# Designing a minibinder against a Clostridium DUF4325 protein

The target is a DUF4325 domain-containing protein from Clostridium.

Target sequence, possibly a single domain of the protein: MKEILVKEVLGVNISAEDAIILKEMMNIDLGNNIVLDFKDIKDVPVAFFSSLLTETICKKGRDYVSEHLVVQNLSDIQAFRRVLLGTSCC

Starting binder sequence: SSMAERNARAVKKLLRRLKKEGKYTRRARELEKEFRKVLKMHGEPEAVLAEMFMQIIRELVKVWMN

Structure prediction before any mutation:
């Protein structure tokens, strides 16, 4: 289990390119269960979650991501759910 | 919107963070020079440029985490 306080890693102003940075910092495909804690972050764009998760959803499936990723303290949990449930694989 | 463009924006953001956090080391300056060289490349496939920027991202993250 790896817990990441997103504010400390990315700051409070999150953009889609931050997902590339975070994924590289994690250096993983959720092989160790991950907790992303969005405490004190007000706005996280849908594109951030798309950039962060699409490859893993395509490789491993939605159920795998749901079982290995926990999101905490996210003000707009629907943005995360829309990506997880609505992402189409190429 | 292309992968190369997105990776290039990530490089720019990492460089800004290194400067803001006082981690704009000699290694970071070398990586910025390499980034600028890649930006001037013409005729390279999109996938090649995206991978070149990705390698720069990997090295900048190492600088940031040290």
């Amino acid at each position: 289990m790896k817990e990441i306080l997103v504010k400390e890693v990315l700051g409070v102003n999150i953009s889609a390119e931050d997902a590339i940075i975070l994924k590289e910092m994690m250096n993983i495909d959720l092989g160790n269960n991950i907790v992303l804690d969005f405490k004190d972050i007000k706005d996280v764009p849908v594109a951030f979650f798309s950039s962060l998760l699409t490859e893993t959803i395509c490789k491993k499936g939605r159920d795998y991501v749901s079982e290995h990723l926990v999101v905490q303290n996210l003000s707009d949990i629907q943005a995360f759910r829309r990506v997880l449930l609505g992402t189409s694989c190429c | 919107s292309s992968m190369a463009e997105r990776n290039a924006r990530a490089v720019k953001k990492l460089l800004r963070r290194l400067k803001k956090e006082g981690k704009y080391t000699r290694r970071a300056r070398e990586l910025e020079k390499e980034f600028r060289k890649v930006l001037k490349m013409h005729g390279e496939p999109e996938a090649v440029l995206a991978e070149m920027f990705m390698q720069i991202i990997r090295e900048l993250v190492k600088v940031w985490m040290n």

Every structure and every effect on binding described here is predicted by computation, not measured.

## 1. M54K

M54K, in binder helix 3, leaves predicted binding about the same. Methionine rests against target I20 and E24. Lysine gives up that packing and forms a salt bridge with target E55, but also lies near the positive target K23. These effects may offset each other, and the starting design is kept.

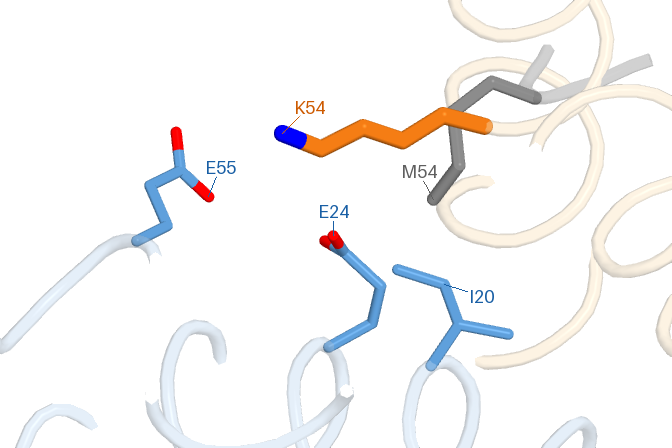
M54K with target I20, E24 and E55, showing the old side chain in gray, the new one in orange and target residues in blue. Each close-up shows one of several predicted models, with close polar atoms joined by dashes; only those that persist from model to model count as bonds in the text.

## 2. R9H/K13N

The double change R9H/K13N, in helix 1, is predicted to impair binding. In the starting design, binder R9 forms a salt bridge with target E17, and binder K13 with target D18. The mutant cannot be placed reliably on the target, so its contacts are unknown. Shorter, largely neutral side chains probably suit this acidic patch less well, though the two effects cannot be separated. Both changes are dropped.

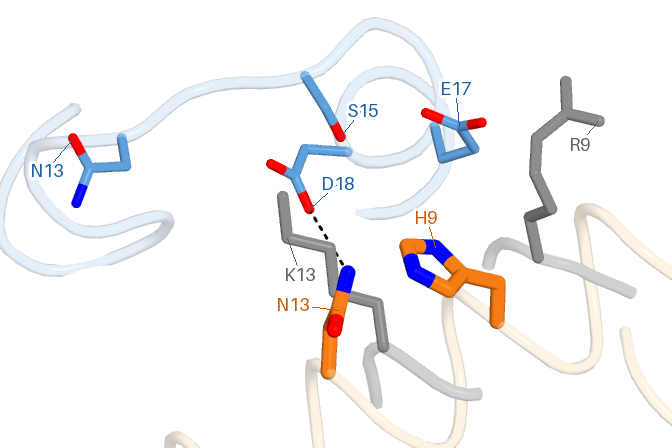
R9H/K13N with target N13, S15, E17 and D18.

## 3. A10H

A10H, also in helix 1, brings a predicted loss and is set aside. The alanine touches target I21, while the mutant has no dependable bound model. A polar, rigid ring may be a poor match for this hydrophobic spot.

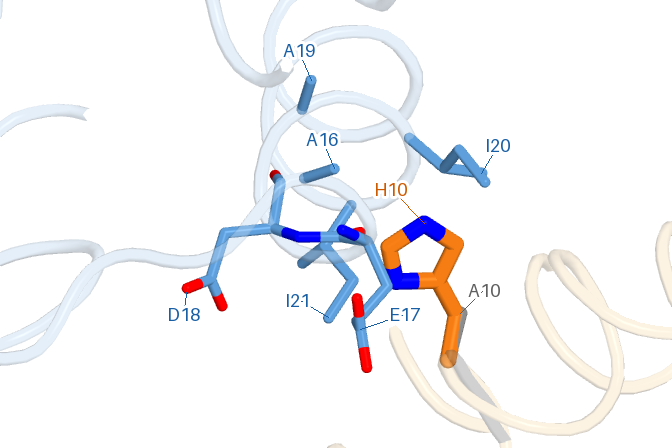
A10H laid onto the earlier design's pose, with target residues A16 through I21.

## 4. L14N

One helical turn further along, L14N is expected to reduce affinity. Binder L14 also lies against target I21. The mutant's position on the target is uncertain, but an amide in place of leucine's hydrocarbon plausibly removes hydrophobic cover from that isoleucine. Leucine stays.

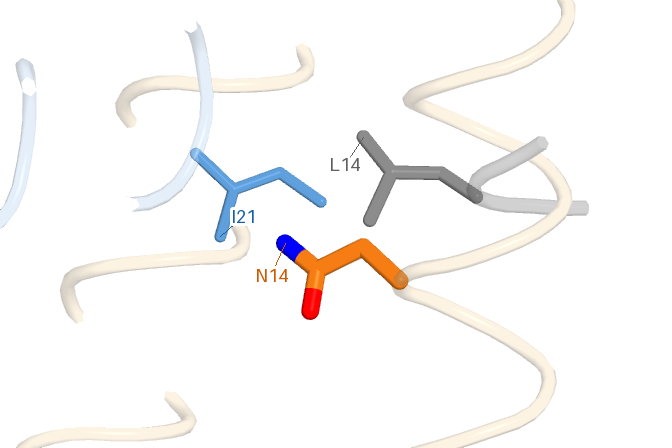
L14N with target I21.

## 5. E46D

E46D, in helix 3, makes no appreciable difference to predicted binding. Neither glutamate nor aspartate keeps a lasting contact with the target, and shortening the side chain preserves its charge. The change is not adopted.

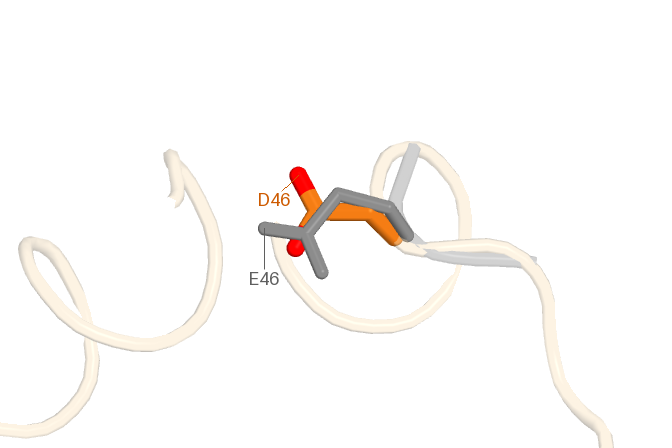
E46D with the old binder laid onto the new pose and no target residue near enough to draw.

## 6. R6E

Reversing a charge in helix 1 with R6E leaves expected affinity roughly unchanged. Arginine packs against target I20 and hydrogen-bonds to target S51, whereas glutamate only grazes target E17 and I20. New packing of binder A10 against target I20, and of binder M65 against target I28, may compensate. The starting sequence remains the best design so far.

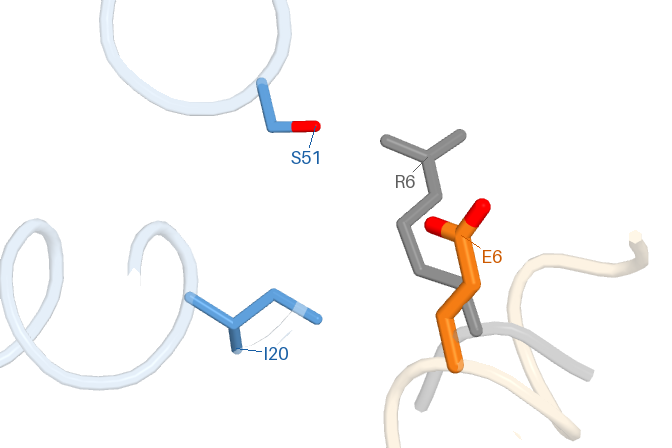
R6E with target I20 and S51.

## 7. E21R

Another charge reversal in helix 1, E21R, gives a large predicted gain. The glutamate has no persistent partner on the target, but arginine lies against target E8 and forms a salt bridge with it. A likely explanation is that a useful contact replaces a negative charge near an acidic residue.

Neighboring contacts also shift. Binder K13 gains hydrogen bonds to the backbone of target L10 and N13, and packs against that leucine. Binder R17 loses its bonds to the backbone of target V9 and L10, along with its packing against the latter. This mutant becomes the best design so far.

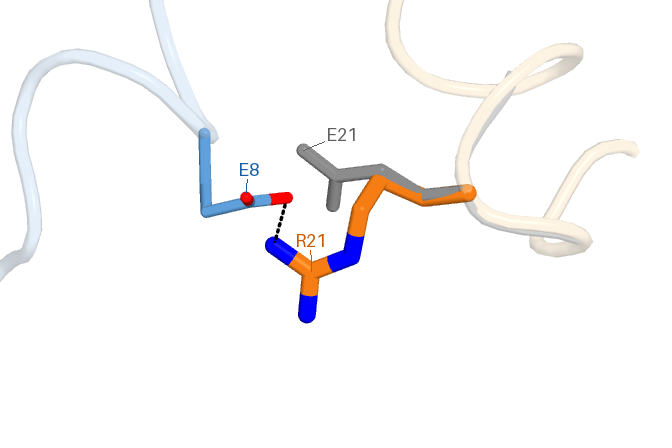
E21R with target E8, the old binder laid onto the new pose.

## 8. R17K

R17K, in helix 1, is predicted to destabilize the complex greatly. In the best design so far, binder R17 hydrogen-bonds to the backbone of target K7 and E8 and touches target V9. Lysine packs against target V9 and L10 but makes none of those bonds, and binder R9 stops packing against target E17.

Positive charge alone appears insufficient. Arginine's flat guanidinium group can donate hydrogen bonds to several backbone carbonyls at once, an arrangement that lysine matches poorly. Arginine is retained.

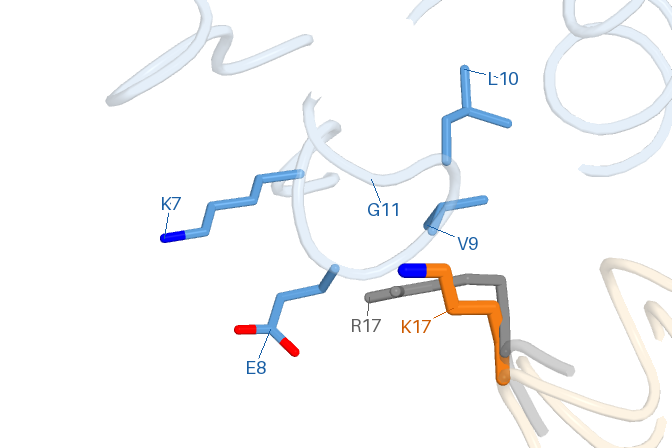
R17K with target K7, E8, V9, L10 and G11.

## 9. A10L

A10L is predicted to improve binding. Alanine at this helix 1 position reaches only target I21, while leucine spans target E17, I20 and I21. Binder R6 also gains packing against target I20, although binder R9 loses its packing against target E17.

Leucine probably fills space over the target's helical surface that alanine leaves open. Given the predicted loss with histidine, shape and hydrophobicity seem to matter as well as size. A10L is carried forward with E21R.

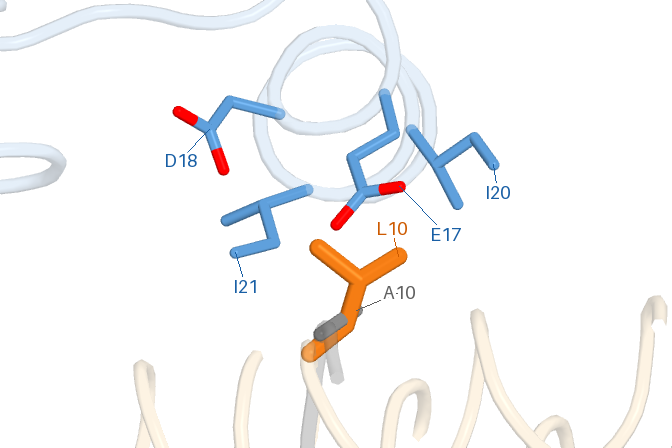
A10L with target E17, D18, I20 and I21.

## 10. L10K/R17P

Combining L10K/R17P in helix 1 produces a large predicted loss. Lysine keeps leucine's contacts with target E17, I20 and I21 and adds a salt bridge to E17. Proline merely brushes target E8, losing arginine's bonds to the backbone of target K7, E8 and V9 and its packing against target V9 and L10. Binder R6 also leaves target I20, and binder R58 loses a salt bridge to target E24.

Proline cannot donate these hydrogen bonds and tends to disrupt helices, so it is a natural suspect. A charged lysine beside the isoleucines could also contribute. Neither change is kept.

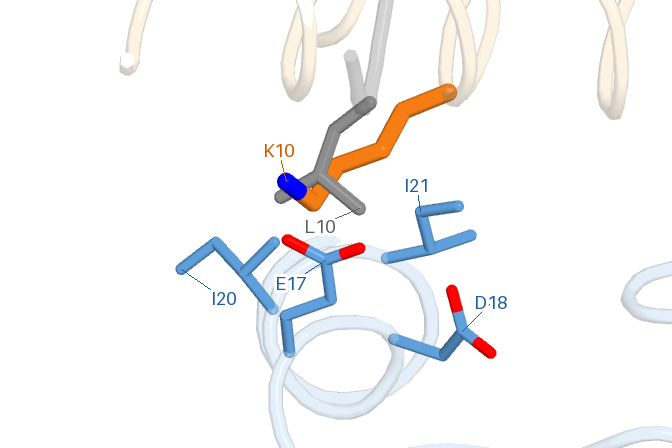
L10K with target E17, D18, I20 and I21.

## 11. K62E

K62E, in helix 3, is about neutral for predicted binding. Both side chains make only glancing contact with target I28, which suggests that charge matters little here. Lysine remains.

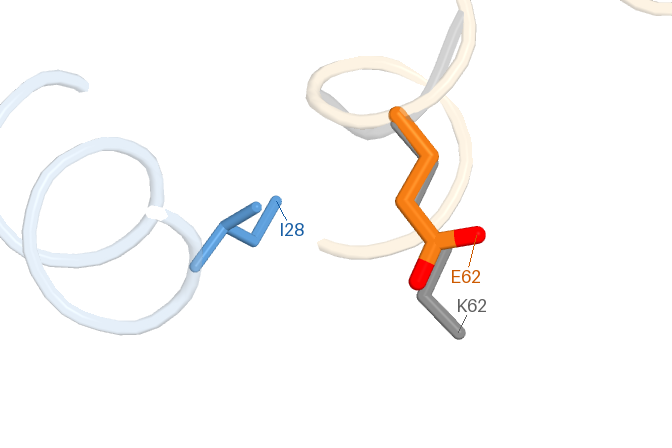
K62E with target I28.

## 12. F53D/V61A

Together, the helix 3 changes F53D/V61A are expected to enhance affinity. Binder position 53 has no sustained target contact as either phenylalanine or aspartate. Alanine at 61 keeps valine's contacts with target E24 and M25, while binder K62 now packs against target I28 and binder M65 reaches target I4.

A smaller residue at 61 may let the end of the helix settle closer to the target. An indirect effect of F53D cannot be excluded, so the credit belongs to the pair. Both join the best design so far.

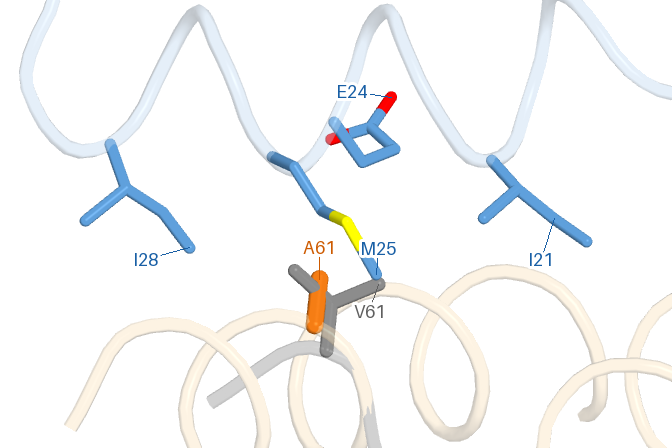
V61A with target I21, E24, M25 and I28.

## 13. K62E

In this new background, K62E again leaves predicted binding essentially level. Either residue now packs against target I28, and the mutant adds a contact between binder K13 and target I21. The contact at 62 probably relies on the hydrocarbon stem that lysine and glutamate share. The change is not retained.

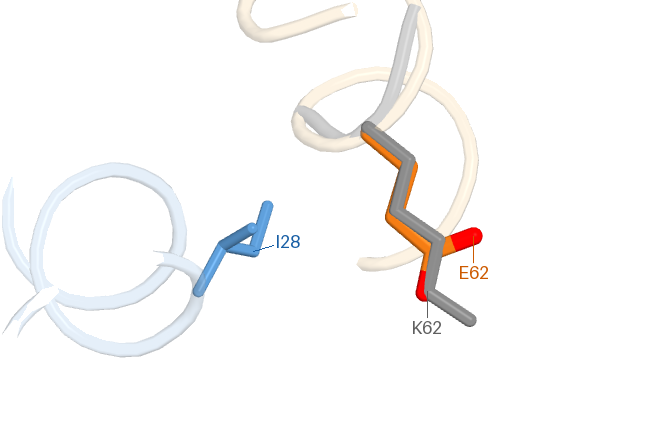
K62E in the updated binder, with target I28.

## 14. R21Y

Expected affinity holds about steady with R21Y in helix 1. Tyrosine still lies against target E8 but cannot form the salt bridge, and binder L14 gains contact with target M25.

This refines the reading of E21R: the salt bridge seems dispensable. Removing the glutamate, providing a side chain that packs against target E8, or both could explain why arginine and tyrosine fare alike. The design keeps R21.

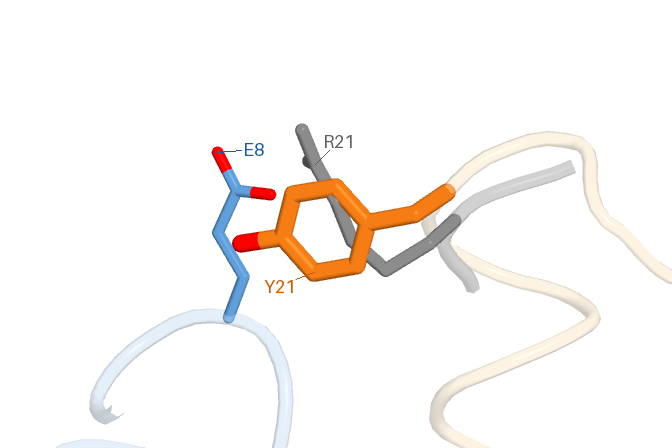
R21Y with target E8.

## 15. L10F/L14V

L10F/L14V, in helix 1, is predicted to impair binding severely. Both binder leucines cover target I21, and the one at position 10 also meets target E17 and I20. No trustworthy bound arrangement emerges for the mutant. Phenylalanine may crowd the site, while the shorter, beta-branched valine may leave a gap or weaken the helix. Either or both could be responsible, and the leucines stay.

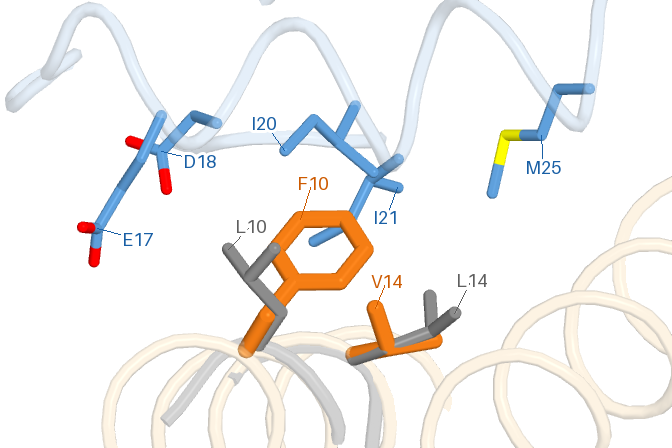
L10F/L14V laid onto the earlier design's pose, with target E17, D18, I20, I21 and M25.

## 16. R6K

R6K, near the start of helix 1, has little effect on predicted binding and is not adopted. Arginine touches target E17 and I20, while lysine retains only E17. Taken with R6E, this suggests a tolerant position.

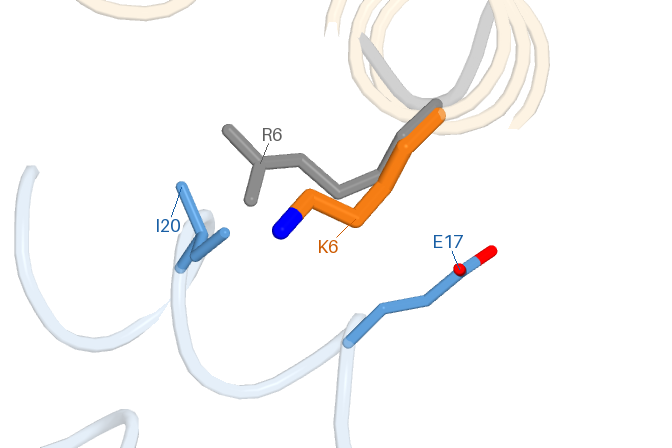
R6K with target E17 and I20.

## 17. R58K/K62R

Exchanging basic residues in helix 3 through R58K/K62R leaves the predicted stability of the complex much the same. Binder K58 still packs against target E24 but lacks arginine's salt bridge. Binder R62 keeps the contact with target I28, and binder K13 gains one with target I21. The lost bridge seems either minor or compensated, and neither change is carried forward.

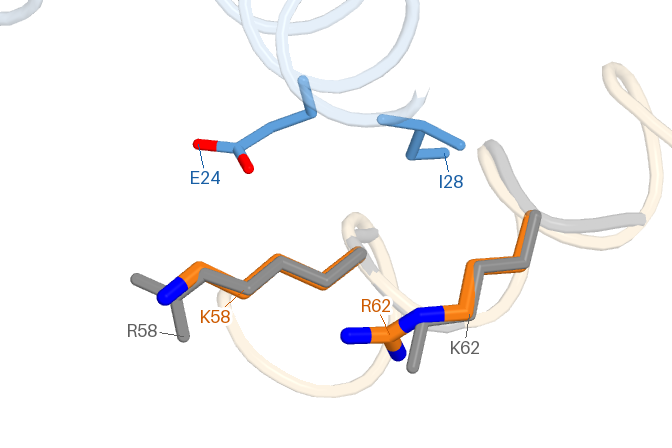
R58K/K62R with target E24 and I28.

## 18. L10A/A61V

Restoring two starting residues with L10A/A61V is expected to reduce affinity sharply. In helix 1, alanine loses target E17 and I20 and keeps only I21. In helix 3, valine touches target I28 in addition to E24 and M25. Binder K13 gains contact with target I21, but binder R6 loses target I20, binder K62 loses target I28, and binder M65 loses a backbone hydrogen bond to target K2.

The result fits a need for more bulk at position 10 and perhaps less at 61, without separating the two. The mutant is discarded.

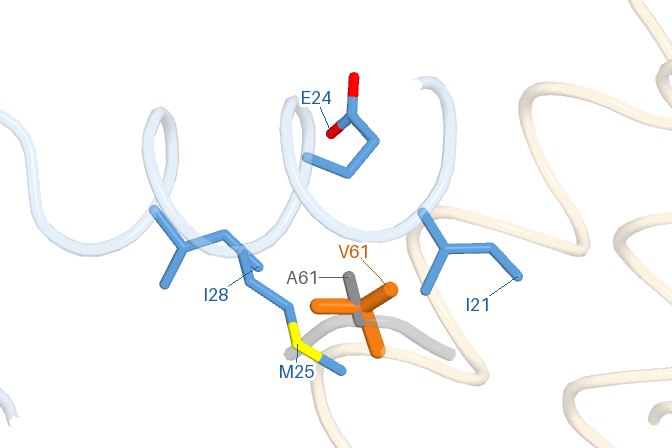
A61V with target I21, E24, M25 and I28.

## What the predictions favor

The best design overall carries A10L/E21R/F53D/V61A. It shows a large predicted gain over the start, and its interface is modelled with confidence.

Final binder sequence: SSMAERNARLVKKLLRRLKKRGKYTRRARELEKEFRKVLKMHGEPEAVLAEMDMQIIRELAKVWMN

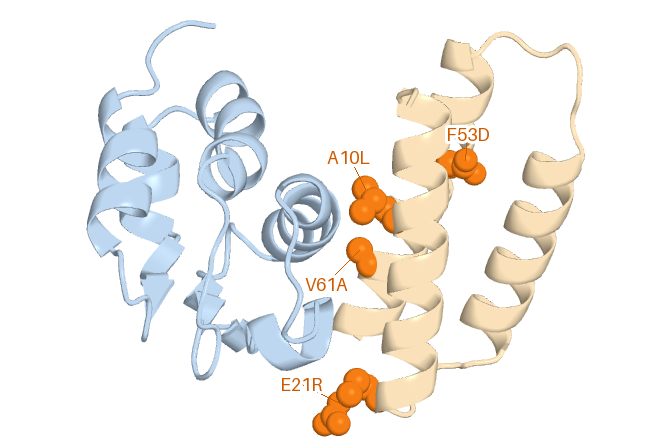
The final complex, with the target in pale blue, the binder in pale orange and side chains that differ from the start as orange spheres.

The predictions favor a binder that covers the hydrophobic surface around target I20, I21 and M25 and meets the nearby acidic and backbone groups with polar partners. On helix 1, this means leucines at 10 and 14, and arginine at 17 to bond with the backbone of target K7, E8 and V9. Basic residues at binder positions 9 and 13 are favored as a pair, facing target E17 and D18. Binder position 21 takes arginine or tyrosine against target E8.

On helix 3, alanine at 61 is favored in combination with aspartate at 53. Binder W64 and M65 add packing around target M25, although neither is varied here. Binder positions 6, 46, 54, 58 and 62 tolerate the changes tried.

In the binder, the predictions argue against histidine or alanine at 10, asparagine at 14, glutamate at 21 and the L10F/L14V pair. They also argue strongly against giving up R17, even for lysine.